# Strand, Helix and Acid: Reading a Binder Interface

How does a small protein hold a surface that is partly greasy, partly acidic and edged with exposed backbone? That is the problem posed by the SnoaL-like domain-containing protein from Flavobacteriales. Its site joins a strand (A68 to E72) to a helix (S74 to Q83) through a loop residue, G73. V70, V71, A76 and F80 offer nonpolar surface, while E69, E72, D75 and E79 bring negative charge.

No one has measured binding for anything described here: every structure and every outcome is a computed prediction.

Target sequence: MSISCVNDSSPQVIGSSYNQDGEKSDVVAGPDNIVGVWETYIDAHNSRDVDGIRALNADVFSAYGSAAEVVEGSDAHIEFLTQWFEANNPRWKINWAISNTGESLNGTISDYVTAGHEVTLNVDGEDITLYQVIDAMIADGKVVTFNVFQQERGQPSSE

The starting binder is an 86-residue minibinder. Its first strand runs alongside the target strand, its second and third strands reach the target helix, and its first helix places K56 in a salt bridge with the target's E72.

Starting binder sequence: MKVDFAKFVMPGAMLVIVVVKDGERKISVSVYIPFFEEEPTQEEIEEANKLYEKLKKKLEKFIKEYGENLTEEELREKMKEVLGLN

Predicted structure:
């Protein structure tokens, strides 16, 4: 078996992944530069730079949102974002980001950015804060796919 | 001719967005697959997903066969017809 598509360096093992058969493999620290890709992507969203978002989406692009949204293709992505930007004025702040490399469910070794965000939305004239973890596959400096996990965090008692 | 799809579960409906792009033409159509109640059951979501896949397949076939022969306005109107939006 050739391992030429496996990361050549021996970076720090930081976790585990499990394939479709439940077989365990290492997740290792990924390239630092892909955190920059994600930062630029979020900046483009915050500035409503839809051309910038499109340019950073891979040619074959998909996204899976926290409310069962499924996006298949960059033009549908931009169409949705344009409506959402106008409706809710979403704004993201990255709280943390982790570059990681591991085996996907289909066995391909891929680079990911997993990042935590605060998202502020305007809903019926009121700003609310949501918390998102987004797991994004990055290849060749482009966002290939991402999954959004979101919660409305309850306020702790401050009394 | 490239066709992009998106689907979203919303209160009362599944929103489907379709974008067709062919060189300089770009046509976007949105359609709602209604639910009986504001919050759908799992069964309603599964049925909406089945309908989405049928509409997606039907629209892809229609666009491949006829899309290049229609103006942008004609294509938009025919896409609405295929999707059940008269």
């Amino acid at each position: 078996m050739s391992i030429s598509c496996v990361n050549d360096s021996s970076p720090q093992v930081i976790g585990s992944s499990y394939n479709q058969d439940g077989e365990k493999s290492d997740v290792v620290a990924g390239p630092d530069n892909i955190v920059g890709v994600w930062e630029t992507y979020i900046d483009a969203h915050n500035s409503r730079d839809v051309d910038g978002i499109r340019a950073l989406n891979a040619d074959v692009f998909s996204a899976y949102g926290s409310a069962a949204e499924v996006v298949e293709g960059s033009d549908a992505h931009i169409e949705f974002l344009t409506q959402w930007f106008e409706a809710n004025n979403p704004r993201w702040k990255i709280n943390w980001a982790i570059s990681n490399t591991g085996e996907s469910l289909n066995g391909t070794i891929s680079d990911y950015v997993t990042a935590g965000h605060e998202v502020t939305l305007n809903v019926d004239g009121e700003d609310i804060t949501l918390y998102q973890v987004i797991d994004a596959m990055i290849a060749d400096g482009k966002v290939v796919t991402f999954n959004v996990f979101q919660q409305e965090r309850g306020q702790p008692s401050s009394e | 001719m490239k066709v992009d799809f998106a689907k979203f579960v919303m209160p009362g409906a599944m929103l489907v967005i379709v974008v067709v792009k062919d060189g300089e033409r770009k046509i976007s159509v949105s359609v709602y697959i209604p639910f009986f109640e504001e919050e759908p059951t799992q069964e309603e979501i599964e049925e909406a997903n089945k309908l989405y896949e049928k509409l997606k397949k039907k629209l892809e076939k229609f666009i491949k066969e006829y899309g290049e022969n229609l103006t942008e306005e004609e294509l938009r109107e025919k896409m609405k017809e295929v999707l059940g939006l008269n």

Each candidate below changes the incumbent, the best design so far. A mutation is carried forward only if its candidate replaces the incumbent.

## D4R + F5I

What are D4R + F5I likely to do to binding? Both sit on the binder's first strand. D4's side chain hydrogen-bonds to the backbone of the target's S74, D75 and A76, while F5 pairs through its own backbone with E72.

Likely diminish it, says the prediction, so the incumbent stays. The new side chains are not placed with confidence, so their contacts can't be read. Losing D4's hydrogen-bonding acid may contribute, but the pair doesn't show which mutation matters.

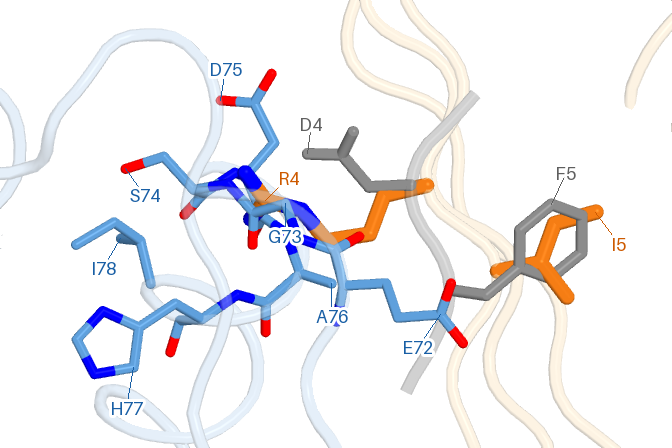
D4R + F5I laid onto the earlier design's pose, near target residues E72 to I78; the old side chains are gray, the new ones orange and the target's residues blue. Throughout, dashed lines are the polar contacts of just the one model drawn; the text counts only contacts that most of the models share.

## D4F

True or false: D4F strengthens binding to the target. The mutation replaces the same first-strand aspartate, which also touches G73 and A76 and lies close to the like-charged D75.

False; binding is predicted to get weaker, and the incumbent stays. F4 has no reliable modelled position. Phenylalanine's side chain cannot hydrogen-bond as aspartate's does, a likely reason for the loss, even though the mutation removes a negative charge near D75.

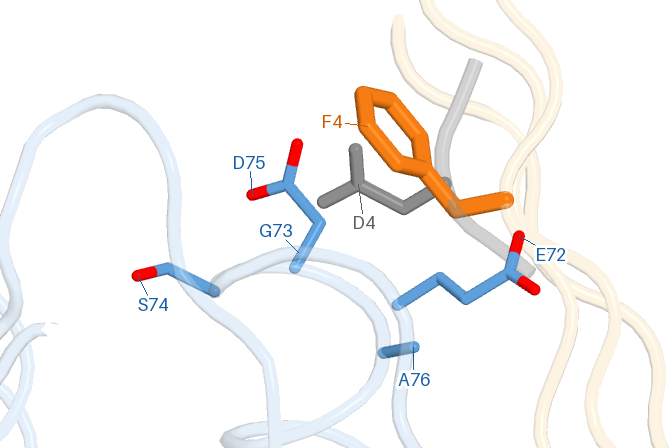
D4F beside target residues E72, G73, S74, D75 and A76.

## F5P + K26R

We would like to know, if possible, whether the F5P + K26R variant should be considered a downgrade from the incumbent. F5 pairs backbone to backbone with the target's E72; K26, on the third strand, only grazes D75.

Yes, a predicted downgrade; the incumbent stays. Neither new residue can be located with confidence. Proline lacks the backbone N–H that other residues have, so it may disturb the strand pairing, though K26R came along and its share is unknown.

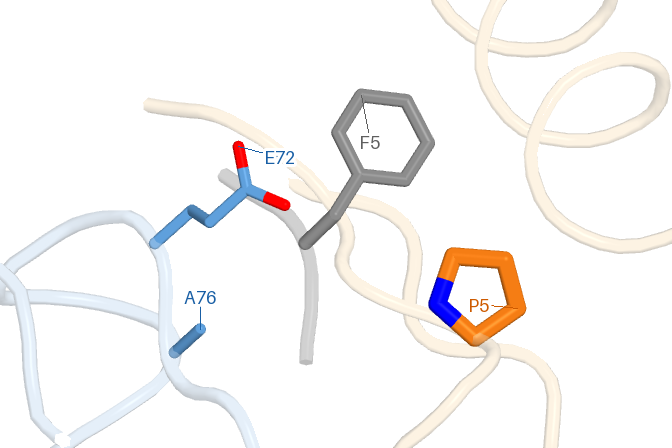
F5P laid onto the earlier design's pose, with target residues E72 and A76.

## A6L + I17R

What are A6L + I17R likely to do to binding? A6, on the first strand, rests against the target's V71. I17, on the second, lies against E79 and F80 on the helix.

Likely diminish it, by prediction, and neither mutation is kept. The model gives no dependable view of the new contacts. Leucine is bulkier than alanine, and arginine puts charge where a nonpolar side chain met F80; either could hurt, and this candidate cannot separate them.

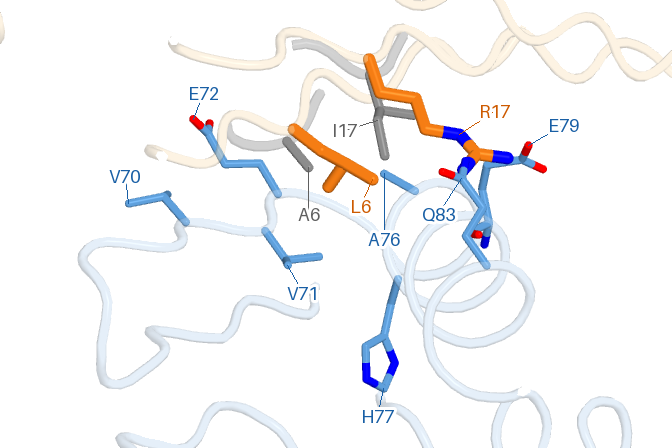
A6L + I17R laid onto the earlier design's pose, near target residues including V71, E79 and Q83.

## A6Y

True or false: A6Y strengthens binding to the target. Only the small alanine facing V71 changes, this time to a large aromatic residue.

False; binding is expected to get weaker, and the incumbent stays. Y6's contacts remain uncertain. The likely difficulty is size: tyrosine needs far more room than alanine.

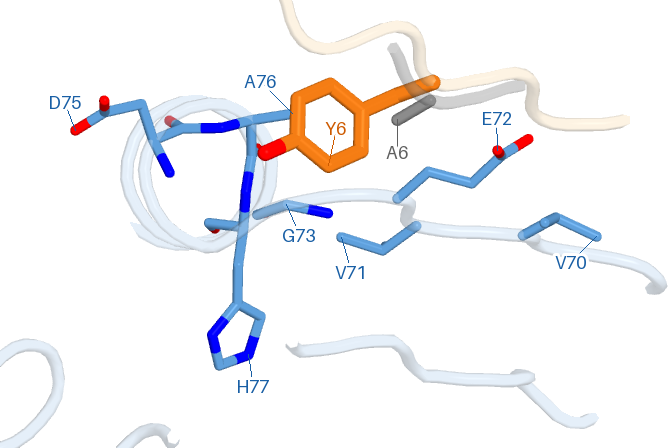
A6Y laid onto the earlier design's pose, near target residues including V71, E72 and A76.

## F8Y

We would like to know, if possible, whether the F8Y variant should be considered a downgrade from the incumbent. F8, on the first strand, touches the target's E69 and F80.

No, essentially a lateral move in the prediction, so the incumbent stays. Y8's contacts are not resolved with confidence. Tyrosine keeps the aromatic ring and most of the shape while adding a hydroxyl, which may be why so little changes.

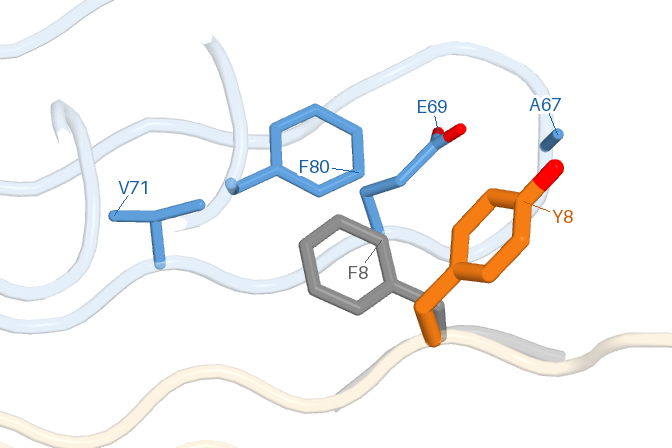
F8Y beside target residues A67, E69, V71 and F80.

## A6E

What's A6E likely to do to binding? The mutation returns to the alanine against V71 and offers a longer, negatively charged side chain.

Likely diminish it, according to the prediction; the alanine remains. No trustworthy contacts emerge for E6. Glutamate is larger than alanine, and its charge is a poor match for nonpolar V71, with the target's own E72 nearby.

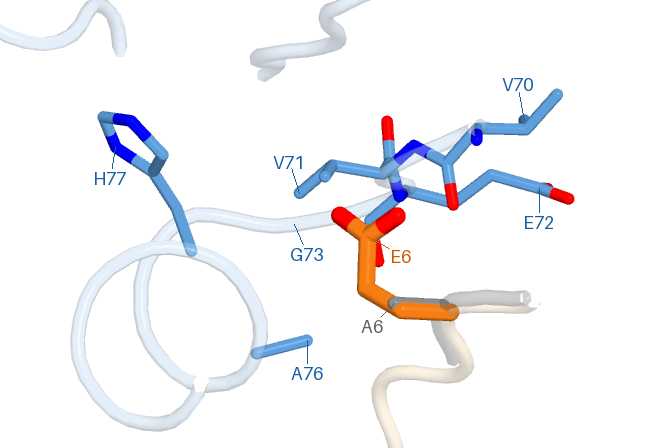
A6E laid onto the earlier design's pose, near target residues including V71, E72 and A76.

## V19R

True or false: V19R strengthens binding to the target. V19 sits on the second strand against D75 and E79, two acids that might seem to invite a positive charge.

False; binding is predicted to get weaker, and valine stays. R19 has no settled position in the model. Opposite charge evidently isn't enough here, and arginine's much greater size is a likely obstacle.

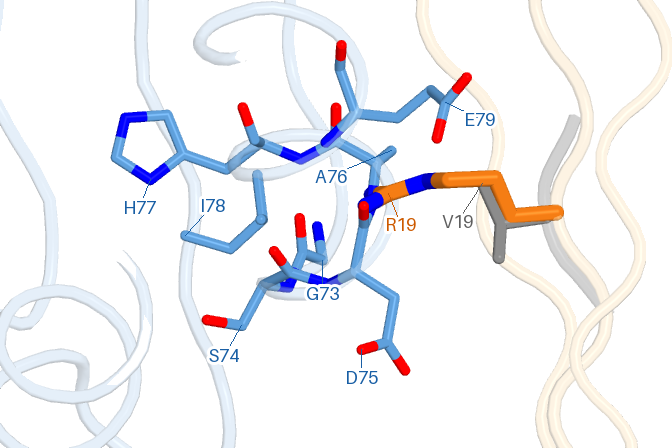
V19R laid onto the earlier design's pose, near target residues including D75, A76 and E79.

## K21E + N69E

We would like to know, if possible, whether the K21E + N69E variant should be considered a downgrade from the incumbent. K21, on the second strand, makes only slight contact with D75; N69, in a loop, has no steady contact with the target.

No, essentially a lateral move by prediction, and neither mutation is adopted. E21 now places like charge near D75, E69 of the binder still has no steady partner, and F8 gains contact with V71. Both original residues were marginal to the interface, which may explain the small effect.

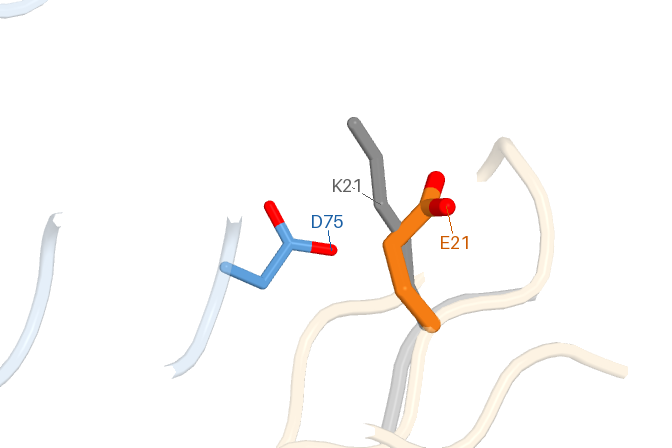
K21E beside target residue D75.

## F8S

What's F8S likely to do to binding? The first-strand phenylalanine against E69 and F80 gives way to a small, polar residue.

Likely enhance it, and by a large margin in the prediction, so F8S joins the incumbent. S8 still touches E69 and F80, although S28 loses its hydrogen bond to E79. These contacts alone don't explain so large a gain. A smaller side chain may simply suit this spot better, which fits F8Y, where the bulk stayed and nothing improved.

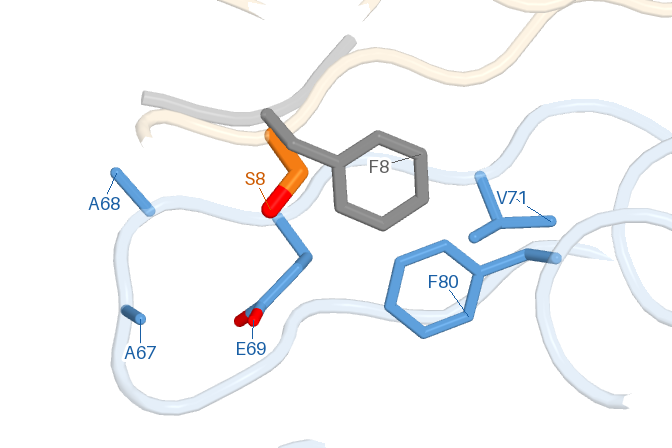
F8S beside target residues A67, A68, E69, V71 and F80.

## A6L

True or false: A6L strengthens binding to the target. With S8 now in place, leucine is tried by itself at the alanine that touches V71.

False; binding is predicted to get much weaker, and alanine stays. L6 cannot be placed reliably. With no second mutation to share the blame, added size is again the likely problem, as it may be for tyrosine and glutamate.

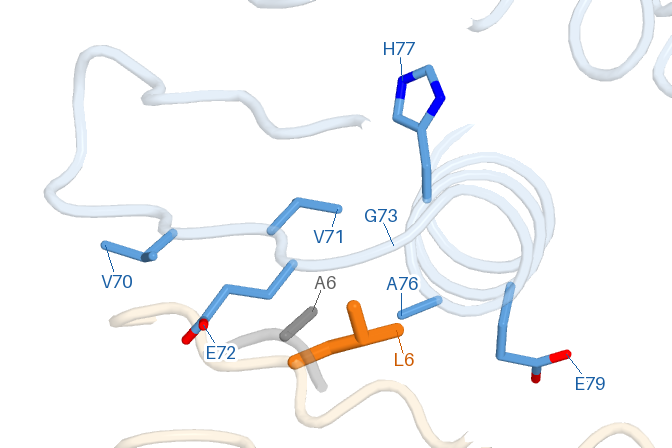
A6L laid onto the earlier design's pose, near target residues including V71, E72 and A76.

## D4A + L15F

We would like to know, if possible, whether the D4A + L15F variant should be considered a downgrade from the incumbent. D4 still hydrogen-bonds to the backbone of S74, D75 and A76; L15, on the second strand, just reaches Q83.

Yes, a large predicted downgrade, and both mutations are dropped. Neither replacement has a firm modelled position. Alanine's side chain cannot hydrogen-bond, a plausible cause, but L15F's contribution is not isolated.

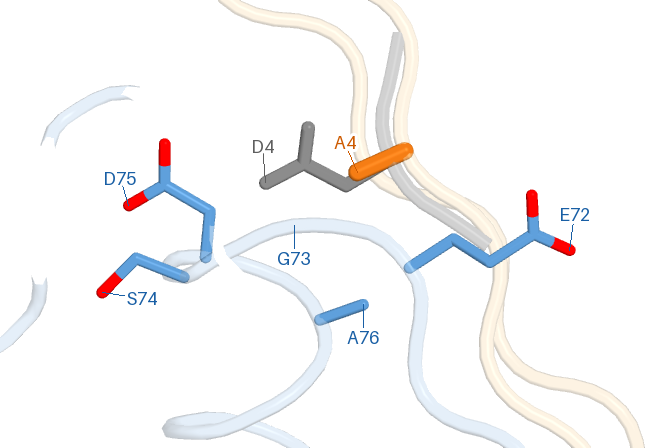
D4A laid onto the earlier design's pose, near target residues E72, G73, S74, D75 and A76.

## K26N

What's K26N likely to do to binding? K26, on the third strand, lies close to the target's R54, like charge near like.

Likely diminish it, the prediction says, so lysine stays. N26 touches D75 only lightly. Elsewhere, V9 gains a backbone pairing with A67 and K21 gains a salt bridge with D75. The contacts therefore don't explain the loss; relieving the charge clash with R54 is not enough to help.

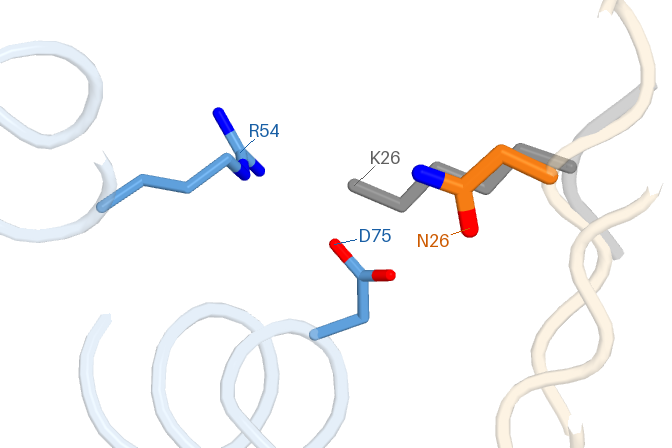
K26N beside target residues R54 and D75.

## L15E

True or false: L15E strengthens binding to the target. The second-strand leucine that lightly meets Q83 becomes a charged residue.

True, predicted binding improves, and L15E joins F8S in the incumbent. E15 still makes only light contact with Q83, while S28 regains its hydrogen bond to E79 and K56 now also lies against E72. A polar side chain may suit polar Q83 better than leucine does.

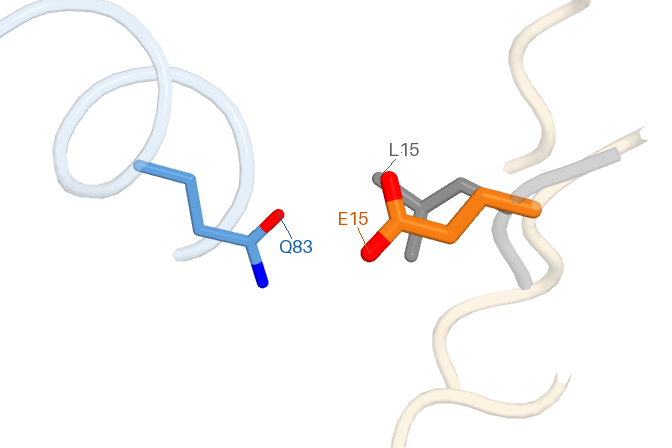
L15E beside target residue Q83.

## V19I

We would like to know, if possible, whether the V19I variant should be considered a downgrade from the incumbent. V19 rests on D75 and E79, and isoleucine is only slightly larger.

Yes, a large predicted downgrade; valine stays. I19 adds contact with A76, and K26 gains a salt bridge with E79. But I17 loses E79 and F80, and S30 loses its hydrogen bond to Q83. The extra bulk may disturb these neighbors.

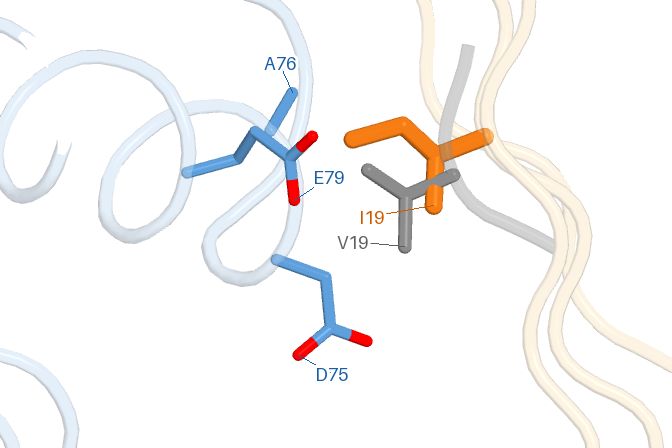
V19I beside target residues D75, A76 and E79.

## D4N

What's D4N likely to do to binding? Asparagine is close to aspartate in size and can still hydrogen-bond, but lacks the negative charge. The aspartate it replaces bonds to the backbone of S74, D75 and A76.

Likely diminish it, and by a large margin in the prediction, so aspartate stays. N4 has no confident placement. Since size and polarity are nearly kept, the charge itself probably matters, despite D75 nearby.

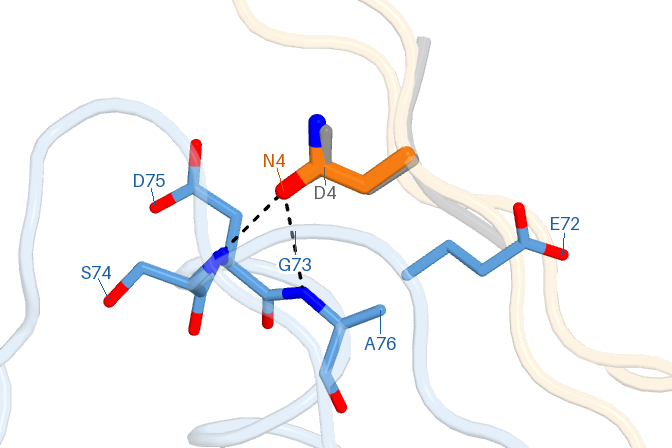
D4N beside target residues E72, G73, S74, D75 and A76.

## V19M

True or false: V19M strengthens binding to the target. A longer, flexible nonpolar side chain replaces the valine against D75 and E79.

False; predicted binding gets much weaker, and valine stays. M19 also reaches A76, but I17 again loses E79 and F80, and D4 loses its hydrogen bond to the backbone of S74. As with isoleucine and arginine, the larger side chain is probably hard to accommodate.

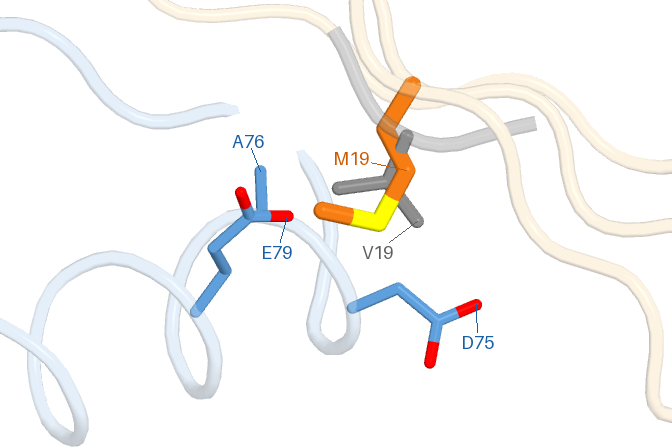
V19M beside target residues D75, A76 and E79.

## K7M + V9F

We would like to know, if possible, whether the K7M + V9F variant should be considered a downgrade from the incumbent. Both are on the first strand: K7 pairs through its backbone with V70 and also lies against it, while V9 only brushes A67.

No, an upgrade by prediction, and both mutations are carried forward. M7 keeps the backbone pairing, F9 rests on A68, S8 again touches F80, and Y52 meets V70. In exchange, V19 loses contact with E79 and S28 loses its hydrogen bond there. More nonpolar surface near A68 and V70 may help, but the two mutations can't be credited separately.

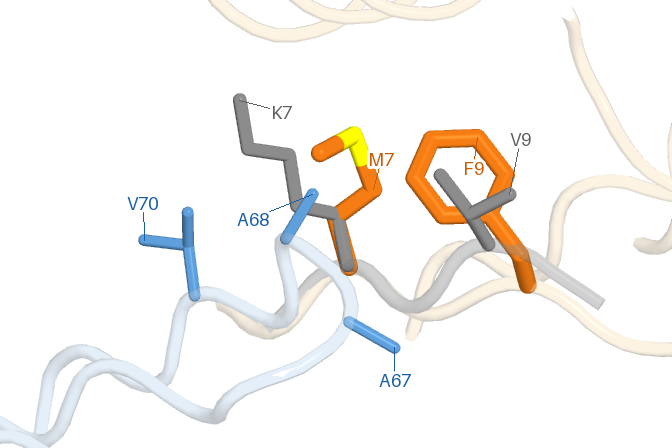
K7M + V9F beside target residues A67, A68 and V70.

## What this target wants from a binder

The overall best is this last incumbent, carrying K7M, F8S, V9F and L15E. It is predicted to be far better than the start, with a confidently modelled interface.

Best design sequence: MKVDFAMSFMPGAMEVIVVVKDGERKISVSVYIPFFEEEPTQEEIEEANKLYEKLKKKLEKFIKEYGENLTEEELREKMKEVLGLN

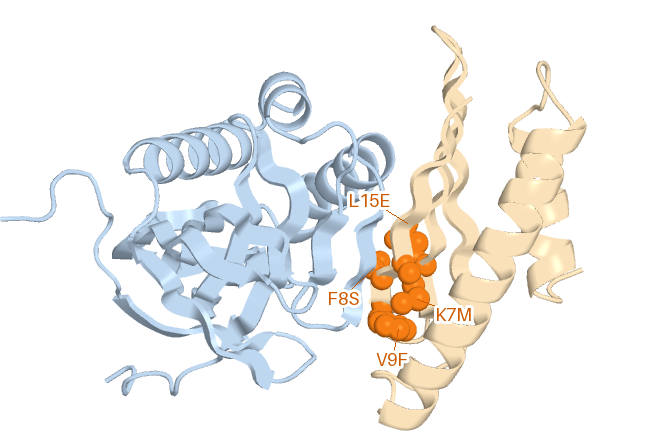
The whole final complex, with the target pale blue, the binder pale orange and the side chains that differ from the start shown as orange spheres.

The predictions favor a first strand that keeps its backbone pairing with V70 and E72. At position 4 they favor aspartate, hydrogen-bonded to the backbone of S74, D75 and A76; arginine, phenylalanine, alanine and asparagine all come with losses, though arginine and alanine were tried only alongside other mutations. At position 6, against V71, they favor small alanine over leucine, tyrosine or glutamate.

Position 8 favors serine over an aromatic ring. Nonpolar side chains at 7 and 9 look useful near V70 and A68, but only as a pair. On the second strand, position 19 favors compact valine: even one extra carbon is costly, and a positive charge does not rescue a larger side chain. Position 15 favors glutamate, which hydrogen-bonds to Q83 in the final model. I17's contact with E79 and F80 seems worth protecting, although its one replacement was never tested alone.

From the binder's first helix, K56 answers the acid of E72, and Y52 adds contact with V70 and a hydrogen bond to E72; neither was varied, so their worth is inferred from contacts alone. What to avoid, on these predictions, is bulk at 6 and 19, the loss of aspartate at 4, and the assumption that matching charges or adding contacts must improve binding.